Scientist: The target is the small ribosomal subunit protein bS6, from Bacteria, and the binder is a 90-residue minibinder. Every structure and every effect on binding here is computed, judged by how a structure prediction model scores the interface, and none is measured.

Target sequence: MRKYEGMIIIDPKLEEEKIKEKIEDVKKIIEKKGKIEKIDEWGKRQLAYPIKKREEGYYLVIEFEADGSVIQDLRKHMDIGTDYLRYMFIRR

Starting binder, our first parent sequence: GEKKLAKEVKKAVKEAEKELRKLAKSDDKKDAERMFIFIEAYDQIKELAREGKSKSSKLRKKFLAAYKKIGELAEENPDIYFNFDDKDLQ

In silico complex, binder last:
Amino acid sequence: MRKYEGMIIIDPKLEEEKIKEKIEDVKKIIEKKGKIEKIDEWGKRQLAYPIKKREEGYYLVIEFEADGSVIQDLRKHMDIGTDYLRYMFIRR
Amino acid sequence: GEKKLAKEVKKAVKEAEKELRKLAKSDDKKDAERMFIFIEAYDQIKELAREGKSKSSKLRKKFLAAYKKIGELAEENPDIYFNFDDKDLQ
């Protein structure tokens, strides 16, 4: 079990219910192999610089403790399609 | 002009490398803030590379190389997991 902190940016053009679905997908993946310690939805935030004409991103900060294989599961999920614009995780 | 864009890319690259170094080195309670700053700098370089495309292909190639290098630096650290995957700029 290792501690992780992550930042995930979801496409703000998605409907709010779809954004919540994308957040729940992340939570379910983590909960299969660990425990979420904190979720902080920063919500829609102005990007300092546009990404593909998007001036905002939907930001999620998450702290969790899980088996290290969970990161590969998260990457596989988030790398499919275009709904997750960016992600970064730090192992502590 | 081109000089302004190159200066902005250099500044963004320095900021991205600085935040990566801090994230890799320290178990810091400001990790979310540092990740935010790193991602902003990374995406700034991407947008400057797009602007460089409208100026010259040489400038675009230079900025794309900087963008790719920063993404690779992030992934070289075994404790950092970061997606850099915008093939539109390759």

How does Tyr81Arg look for binding? Position 81 is in the binder's strand 1.

Colleague: Poor; binding is predicted to deteriorate badly, so the parent sequence stays. Tyr81 packs on the target's Ile71 and Phe89, and its backbone pairs with Phe89. With Arg81 the model no longer settles on a reliable pose. Perhaps a charged side chain suits those two greasy residues poorly.

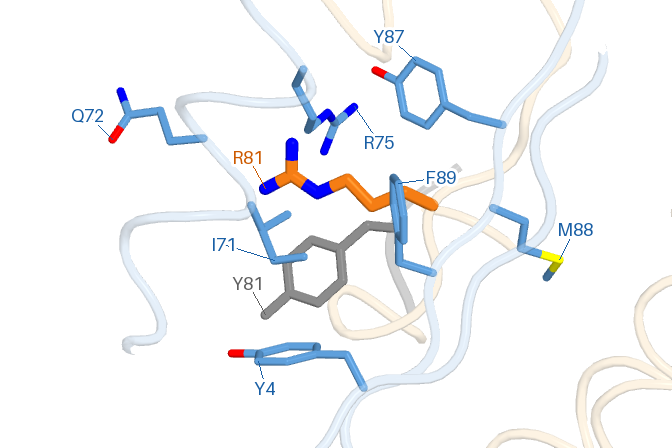
Tyr81Arg laid onto the earlier design's pose, old side chain gray, new one orange and target residues blue, including Ile71, Arg75 and Phe89. The close-ups each come from a single predicted structure, whose polar contacts are dashed; a bond that most other predictions lack is treated as absent in the text.

Scientist: Give a verdict on a double mutant, Asp31Pro with Tyr81Arg: tighter, looser, or same binding? Asp31 is in helix 2.

Colleague: About the same, by prediction, and the parent sequence stays. Asp31 forms a salt bridge with the target's Arg92 but sits near Glu5, a like charge. Pro31 just packs on Glu5. Arg81 now keeps the backbone pairing with Phe89 and packs on Ile71 and Arg75, the latter also a like charge. Leu23 loses its backbone hydrogen bond to Arg92, and Glu40 its packing on Ala48. So Arg81 isn't ruinous in every context, though the contacts don't show why proline's company helps.

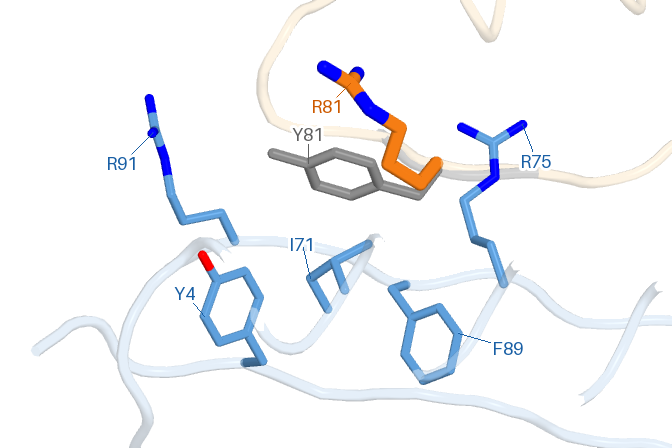
Tyr81Arg in the double mutant, with target residues including Ile71, Arg75 and Phe89.

Scientist: Could you give me your best estimate of whether Pro78Tyr strengthens, weakens or preserves binding? Pro78 is in the loop before strand 1.

Colleague: It weakens binding, by this estimate, so we keep the parent sequence. Pro78 only grazes the target's Arg91, and Tyr78 finds no lasting contact. The differences lie elsewhere: binder residues Tyr42 and Tyr67 both let go of Arg86, and Tyr81 stops packing on Phe89, while Ile80 gains Met88. Those losses fit the result, but the contacts don't say how position 78 causes them.

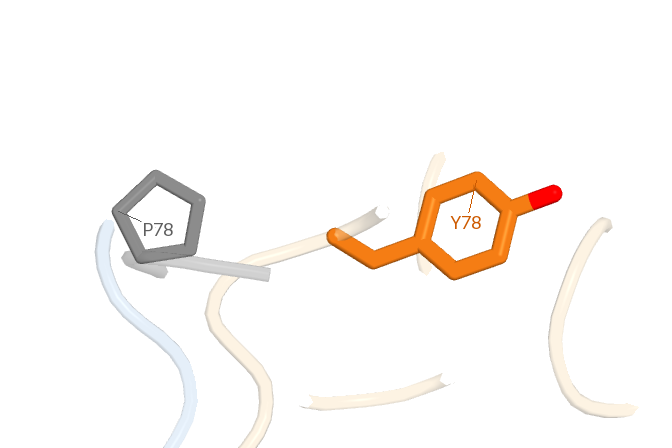
Pro78Tyr, with the old binder laid onto the new pose; no target residue is close enough to be drawn.

Scientist: Next, Asp79Trp together with Asp88Glu. Both are loop positions near the binder's C-terminal end. How does the pair look?

Colleague: Unfavorable; binding is predicted to get worse, and the parent sequence stands. Asp79 has a salt bridge, packing and backbone pairing with the target's Arg91. Trp79 keeps the last two but can't form the salt bridge. Leu23 also loses its backbone hydrogen bond to Arg92, and Ile80 its packing on Ile90. Tryptophan's bulk may be a poor replacement for a small acid. Residue 88 has no steady contact before or after, but the pair can't strictly divide the blame.

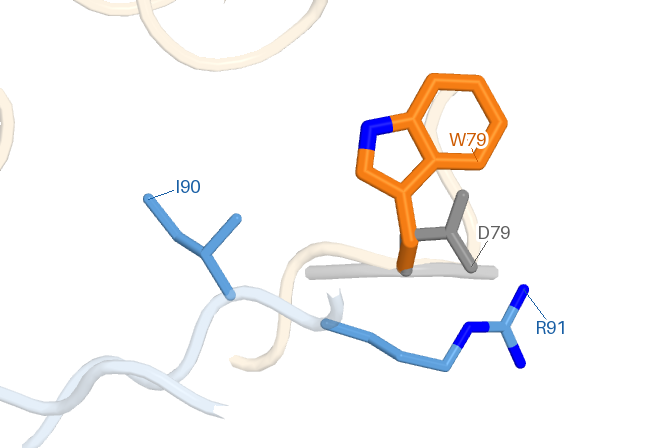
Asp79Trp, with the target's Ile90 and Arg91.

Scientist: Leu23Gln, in helix 1: tighter, looser, or same?

Colleague: Much looser, by prediction; the parent sequence stays. Leu23 packs on the target's Met88 and Ile90, and its backbone hydrogen-bonds to Arg92. Gln23 keeps only Ile90. Nearby, Ile80 trades Ile90 for Met88, and Tyr67 loses its hydrogen bond to Arg86. The likely reason is polarity: glutamine is a weak substitute for leucine against greasy residues.

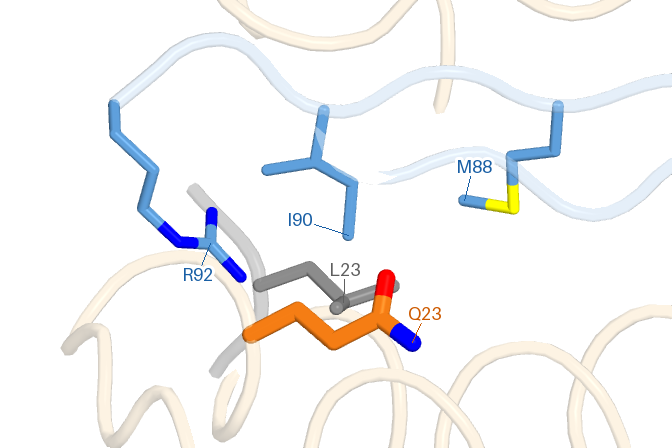
Leu23Gln, with the target's Met88, Ile90 and Arg92.

Scientist: Does Asp31Arg plus Tyr81Phe strengthen, weaken or preserve binding, in your best estimate?

Colleague: It roughly preserves it, by this estimate, so the parent sequence is unchanged. Arg31 gives up the salt bridge with the target's Arg92 and sits by that like charge, though it packs on Arg92 and Ile90. Phe81 keeps Tyr81's packing on Ile71 and Phe89 and its backbone pairing, and adds Arg91. Leu23 loses its backbone hydrogen bond. Phe81 probably holds on because it is still a large aromatic, but any effects of the two changes could be offsetting each other.

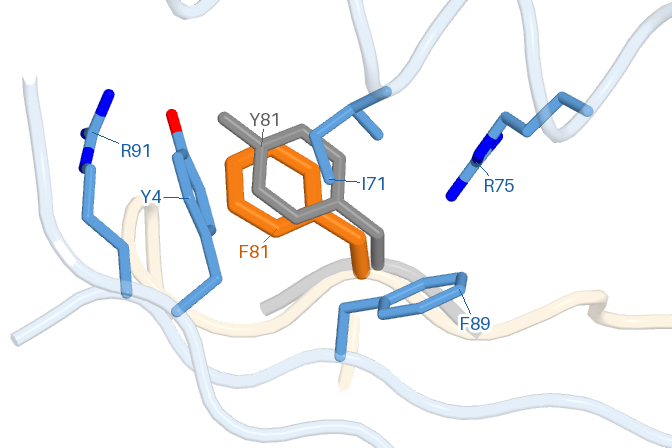
Tyr81Phe, with target residues including Ile71, Phe89 and Arg91.

Scientist: Back to the loop, with Asp79Asn alone. How does it look?

Colleague: Unremarkable, with binding predicted about unchanged; the parent sequence stays. Asn79 keeps the backbone pairing with the target's Arg91 and swaps the salt bridge for a hydrogen bond. It is polar and close to aspartate in size, which may be why it is tolerated. The negative charge, then, doesn't look essential here.

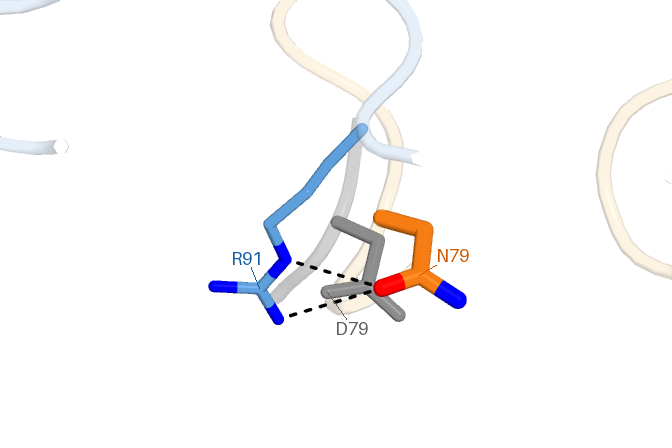
Asp79Asn, with the target's Arg91.

Scientist: Give me a verdict on Arg50His, towards the end of helix 2.

Colleague: About the same binding, by prediction, and no new parent sequence. Neither Arg50 nor His50 makes a steady contact with the target, so a small effect is unsurprising.

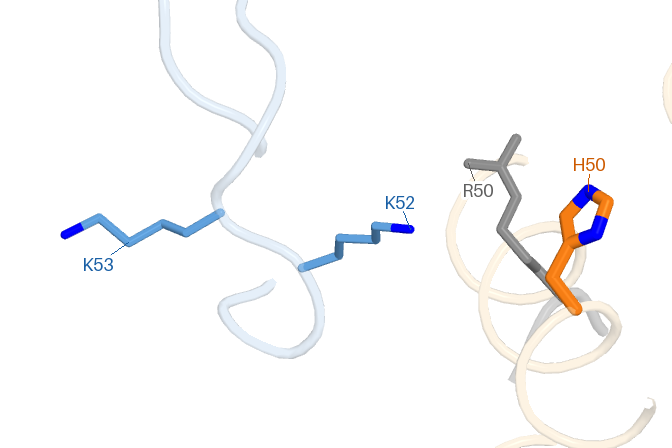
Arg50His, with the target's Lys52 and Lys53.

Scientist: And Asp27Thr, in the loop between helices 1 and 2: stronger, weaker or preserved?

Colleague: Roughly preserved, by this estimate; we keep the parent sequence. Residue 27 has no steady target contact in either version. Even so, Leu23 loses its backbone hydrogen bond to Arg92, and Ile80 its packing on Ile90. The contacts don't explain why those losses cost so little.

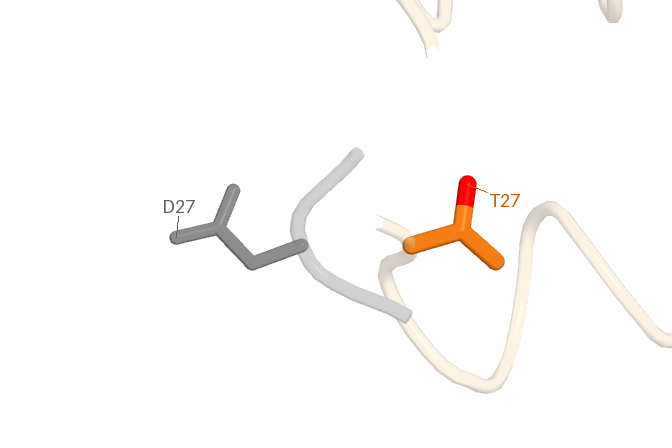
Asp27Thr, with the old binder laid onto the new pose; no target residue is close enough to be drawn.

Scientist: How does Gln44Asn with Glu75Asp look? One is in helix 2, the other in helix 3, and each side chain gets slightly shorter.

Colleague: Neutral; binding is predicted to stay about the same, as does the parent sequence. Asn44 still packs on the target's Tyr49, as Gln44 does, and residue 75 touches nothing steadily either way. Ala41 gains packing on Tyr49 and Glu51 on Lys52, without a visible benefit. Asparagine is probably similar enough to glutamine to do the same job.

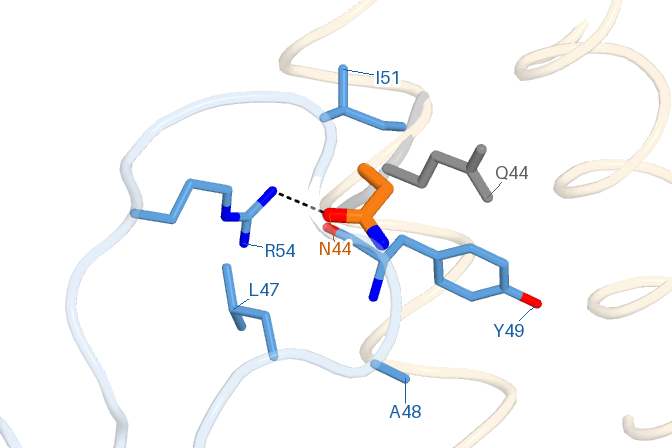
Gln44Asn, with target residues including Leu47, Tyr49 and Arg54.

Scientist: Now Lys29Ser with Tyr81Thr. Residue 29 is in the loop before helix 2. Tighter, looser, or same?

Colleague: Tighter, by prediction, so this mutant becomes the parent sequence, carrying Ser29 and Thr81. Thr81 keeps the packing on the target's Ile71 and Phe89 and the backbone pairing with Phe89, and adds packing on Arg75. Glu40 loses Ala48. Threonine may suit this spot by being small and uncharged while still offering a methyl group. Residue 29 makes no steady contact before or after, but the changes come together, so neither can claim the gain.

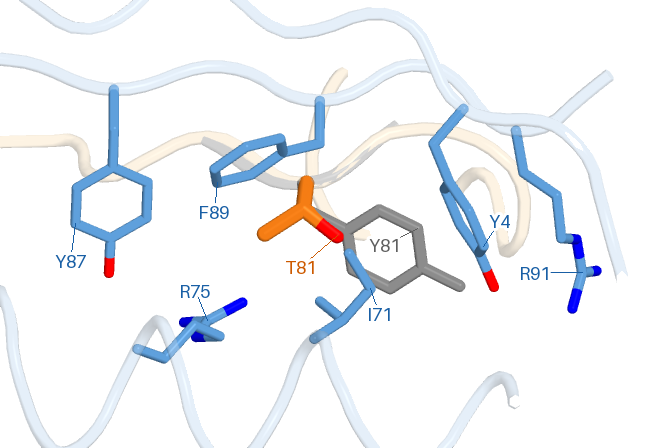
Tyr81Thr, with target residues including Ile71, Arg75 and Phe89.

Scientist: On that new parent sequence, does Gly52Ala, near the end of helix 2, strengthen, weaken or preserve binding?

Colleague: It strengthens it, by this estimate, and Ala52 joins the parent sequence. Neither residue steadily touches the target, so the contacts don't explain the gain. One inference is that alanine favors a helix more than glycine does, which could steady the binder itself.

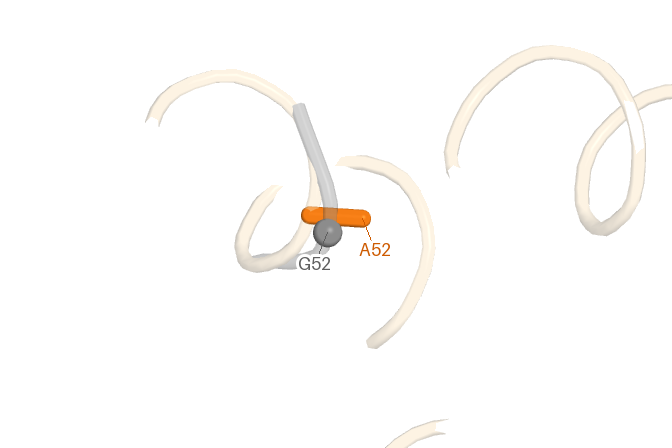
Gly52Ala, with the old binder laid onto the new pose; no target residue is close enough to be drawn.

Scientist: How does Asn83Ser look, in strand 1?

Colleague: Unremarkable; predicted binding is about the same, and the parent sequence stays. Ser83 keeps the backbone pairing with the target's Tyr87, the side-chain hydrogen bond to Tyr87's backbone, and its own backbone's hydrogen bond to Arg86. It loses packing on Arg86, while Asp43 gains a salt bridge with Arg54. Serine is smaller but still polar, which probably lets it stand in.

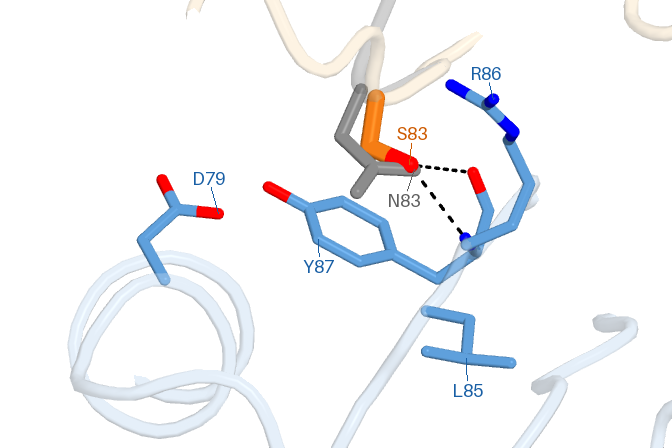
Asn83Ser, with target residues including Leu85, Arg86 and Tyr87.

Scientist: Your verdict on Glu8Leu with Ile37Ala, in helices 1 and 2?

Colleague: Same, or nearly so, by prediction; the parent sequence holds. Residue 8 has no steady target contact as either glutamate or leucine. Ile37 only brushes the target's Tyr49, and the smaller Ala37 loses even that. With so little contact at stake, a small effect makes sense.

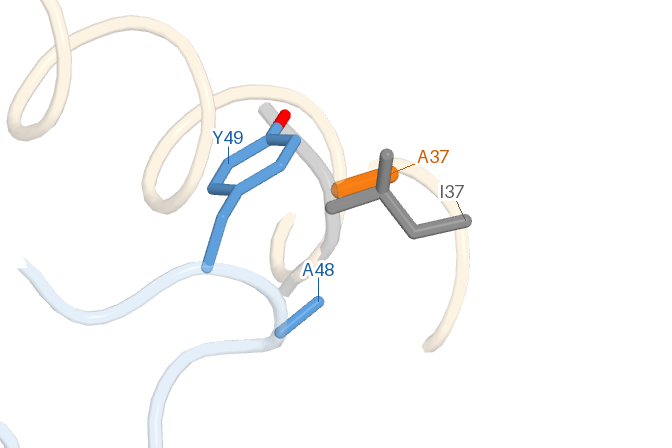
Ile37Ala, with the target's Ala48 and Tyr49.

Scientist: Glu15Ala with Phe36Trp, then, in helices 1 and 2. What is your best estimate?

Colleague: Binding is roughly preserved, by this estimate, and the parent sequence is kept. Phe36 packs on the target's Met7, Trp42, Arg45 and Tyr59; Trp36 keeps all but Arg45. Glu15's light touch on Tyr49 disappears with alanine. Trp36 is probably accepted because it is also large and aromatic.

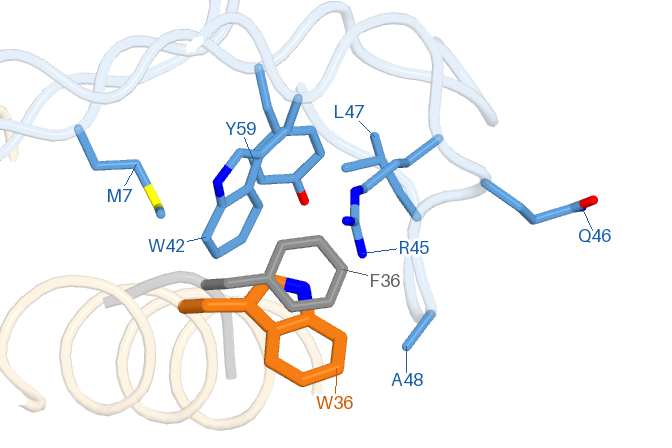
Phe36Trp, with target residues including Met7, Trp42 and Tyr59.

Scientist: And Phe36Leu, which removes the ring altogether?

Colleague: Neutral again; binding is predicted about unchanged, with no new parent sequence. Leu36 keeps Met7 and Tyr59 but loses Trp42 and Arg45. Elsewhere, Asp43 packs on Ile51 and Gln44 hydrogen-bonds to Tyr49, while Glu40 gives up Leu47. It seems that a greasy side chain matters more here than an aromatic one.

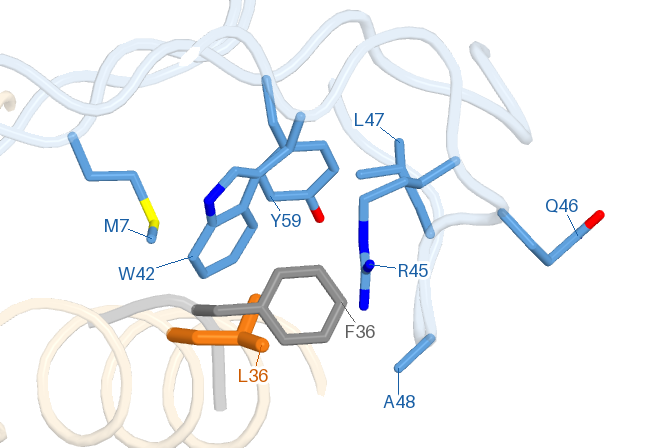
Phe36Leu, with target residues including Met7, Trp42 and Tyr59.

Scientist: Glu47Leu with Asp79Trp: tighter, looser, or same? Residue 47 is in helix 2.

Colleague: Looser, by prediction, so the parent sequence stays. The binder's Leu47 packs on the target's Arg54, which Glu47 only brushes, and Glu40 gains a salt bridge with Arg54. Against that, Trp79 again loses the salt bridge with Arg91, Leu23 its backbone hydrogen bond to Arg92, and Asp31 both its Arg92 salt bridge and its packing on Glu5. Both pairs containing Trp79 come out worse, which points to its bulk without proving it.

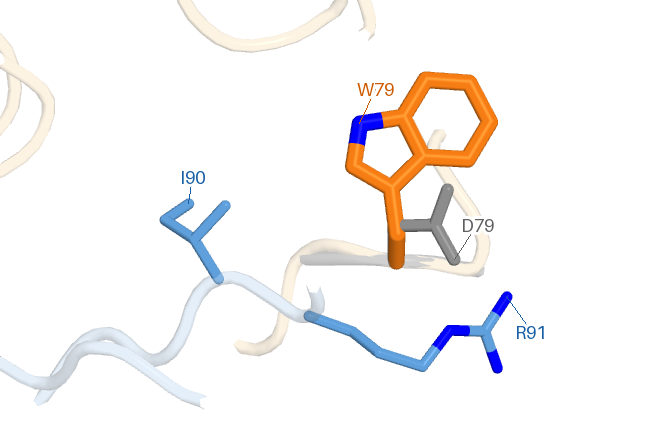
Asp79Trp in this double mutant, with the target's Ile90 and Arg91.

Scientist: Which sequence is the overall best, then?

Colleague: The parent sequence we still hold: the starting binder plus Lys29Ser, Tyr81Thr and Gly52Ala. It is predicted to bind better than the start.

Final binder: GEKKLAKEVKKAVKEAEKELRKLAKSDDSKDAERMFIFIEAYDQIKELAREAKSKSSKLRKKFLAAYKKIGELAEENPDITFNFDDKDLQ

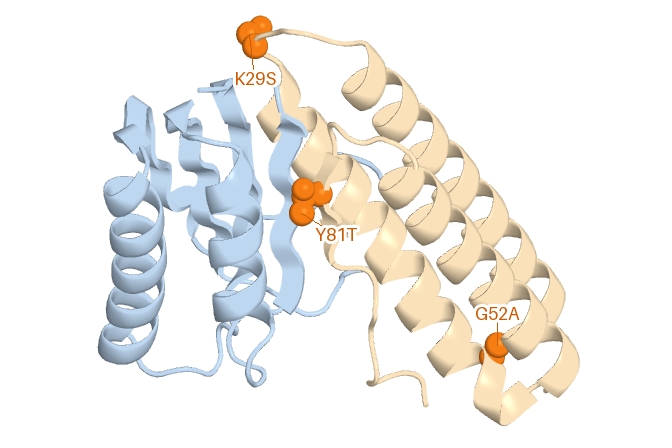
The whole final complex, target pale blue and binder pale orange, with the side chains that differ from the start as orange spheres.

Scientist: So what does this target want from a binder?

Colleague: The predictions favor a greasy helix face against the target's strands. Leu23, Ala32, Met35, Phe36 and Ile39 cover Met7, Trp42, Val61, Met88 and Ile90 between them. Of these, only 23 and 36 are tested: 23 suffers badly with glutamine, while 36 accepts phenylalanine, leucine or, in a pair, tryptophan.

Beside that face, strand 1 pairs with the target's edge through the backbones of 81 and 83. Position 83 wants a small polar side chain, asparagine or serine. Position 81 takes tyrosine, and in pairs phenylalanine or threonine, with threonine in the better-scoring one. Arginine there is risky: very poor alone, neutral beside Pro31.

The target's rim is rich in arginine. Asp43 meets Arg86 and Asp79 meets Arg91, yet Asn79 does about as well, so a small polar residue seems to be enough. Asp31's salt bridge with Arg92 looks dispensable, at least in the pairs tried. Avoid tryptophan at 79, with some doubt since it always has a partner change, and tyrosine at 78.

Finally, look beyond the contacts: Gly52Ala is predicted to help without touching the target at all.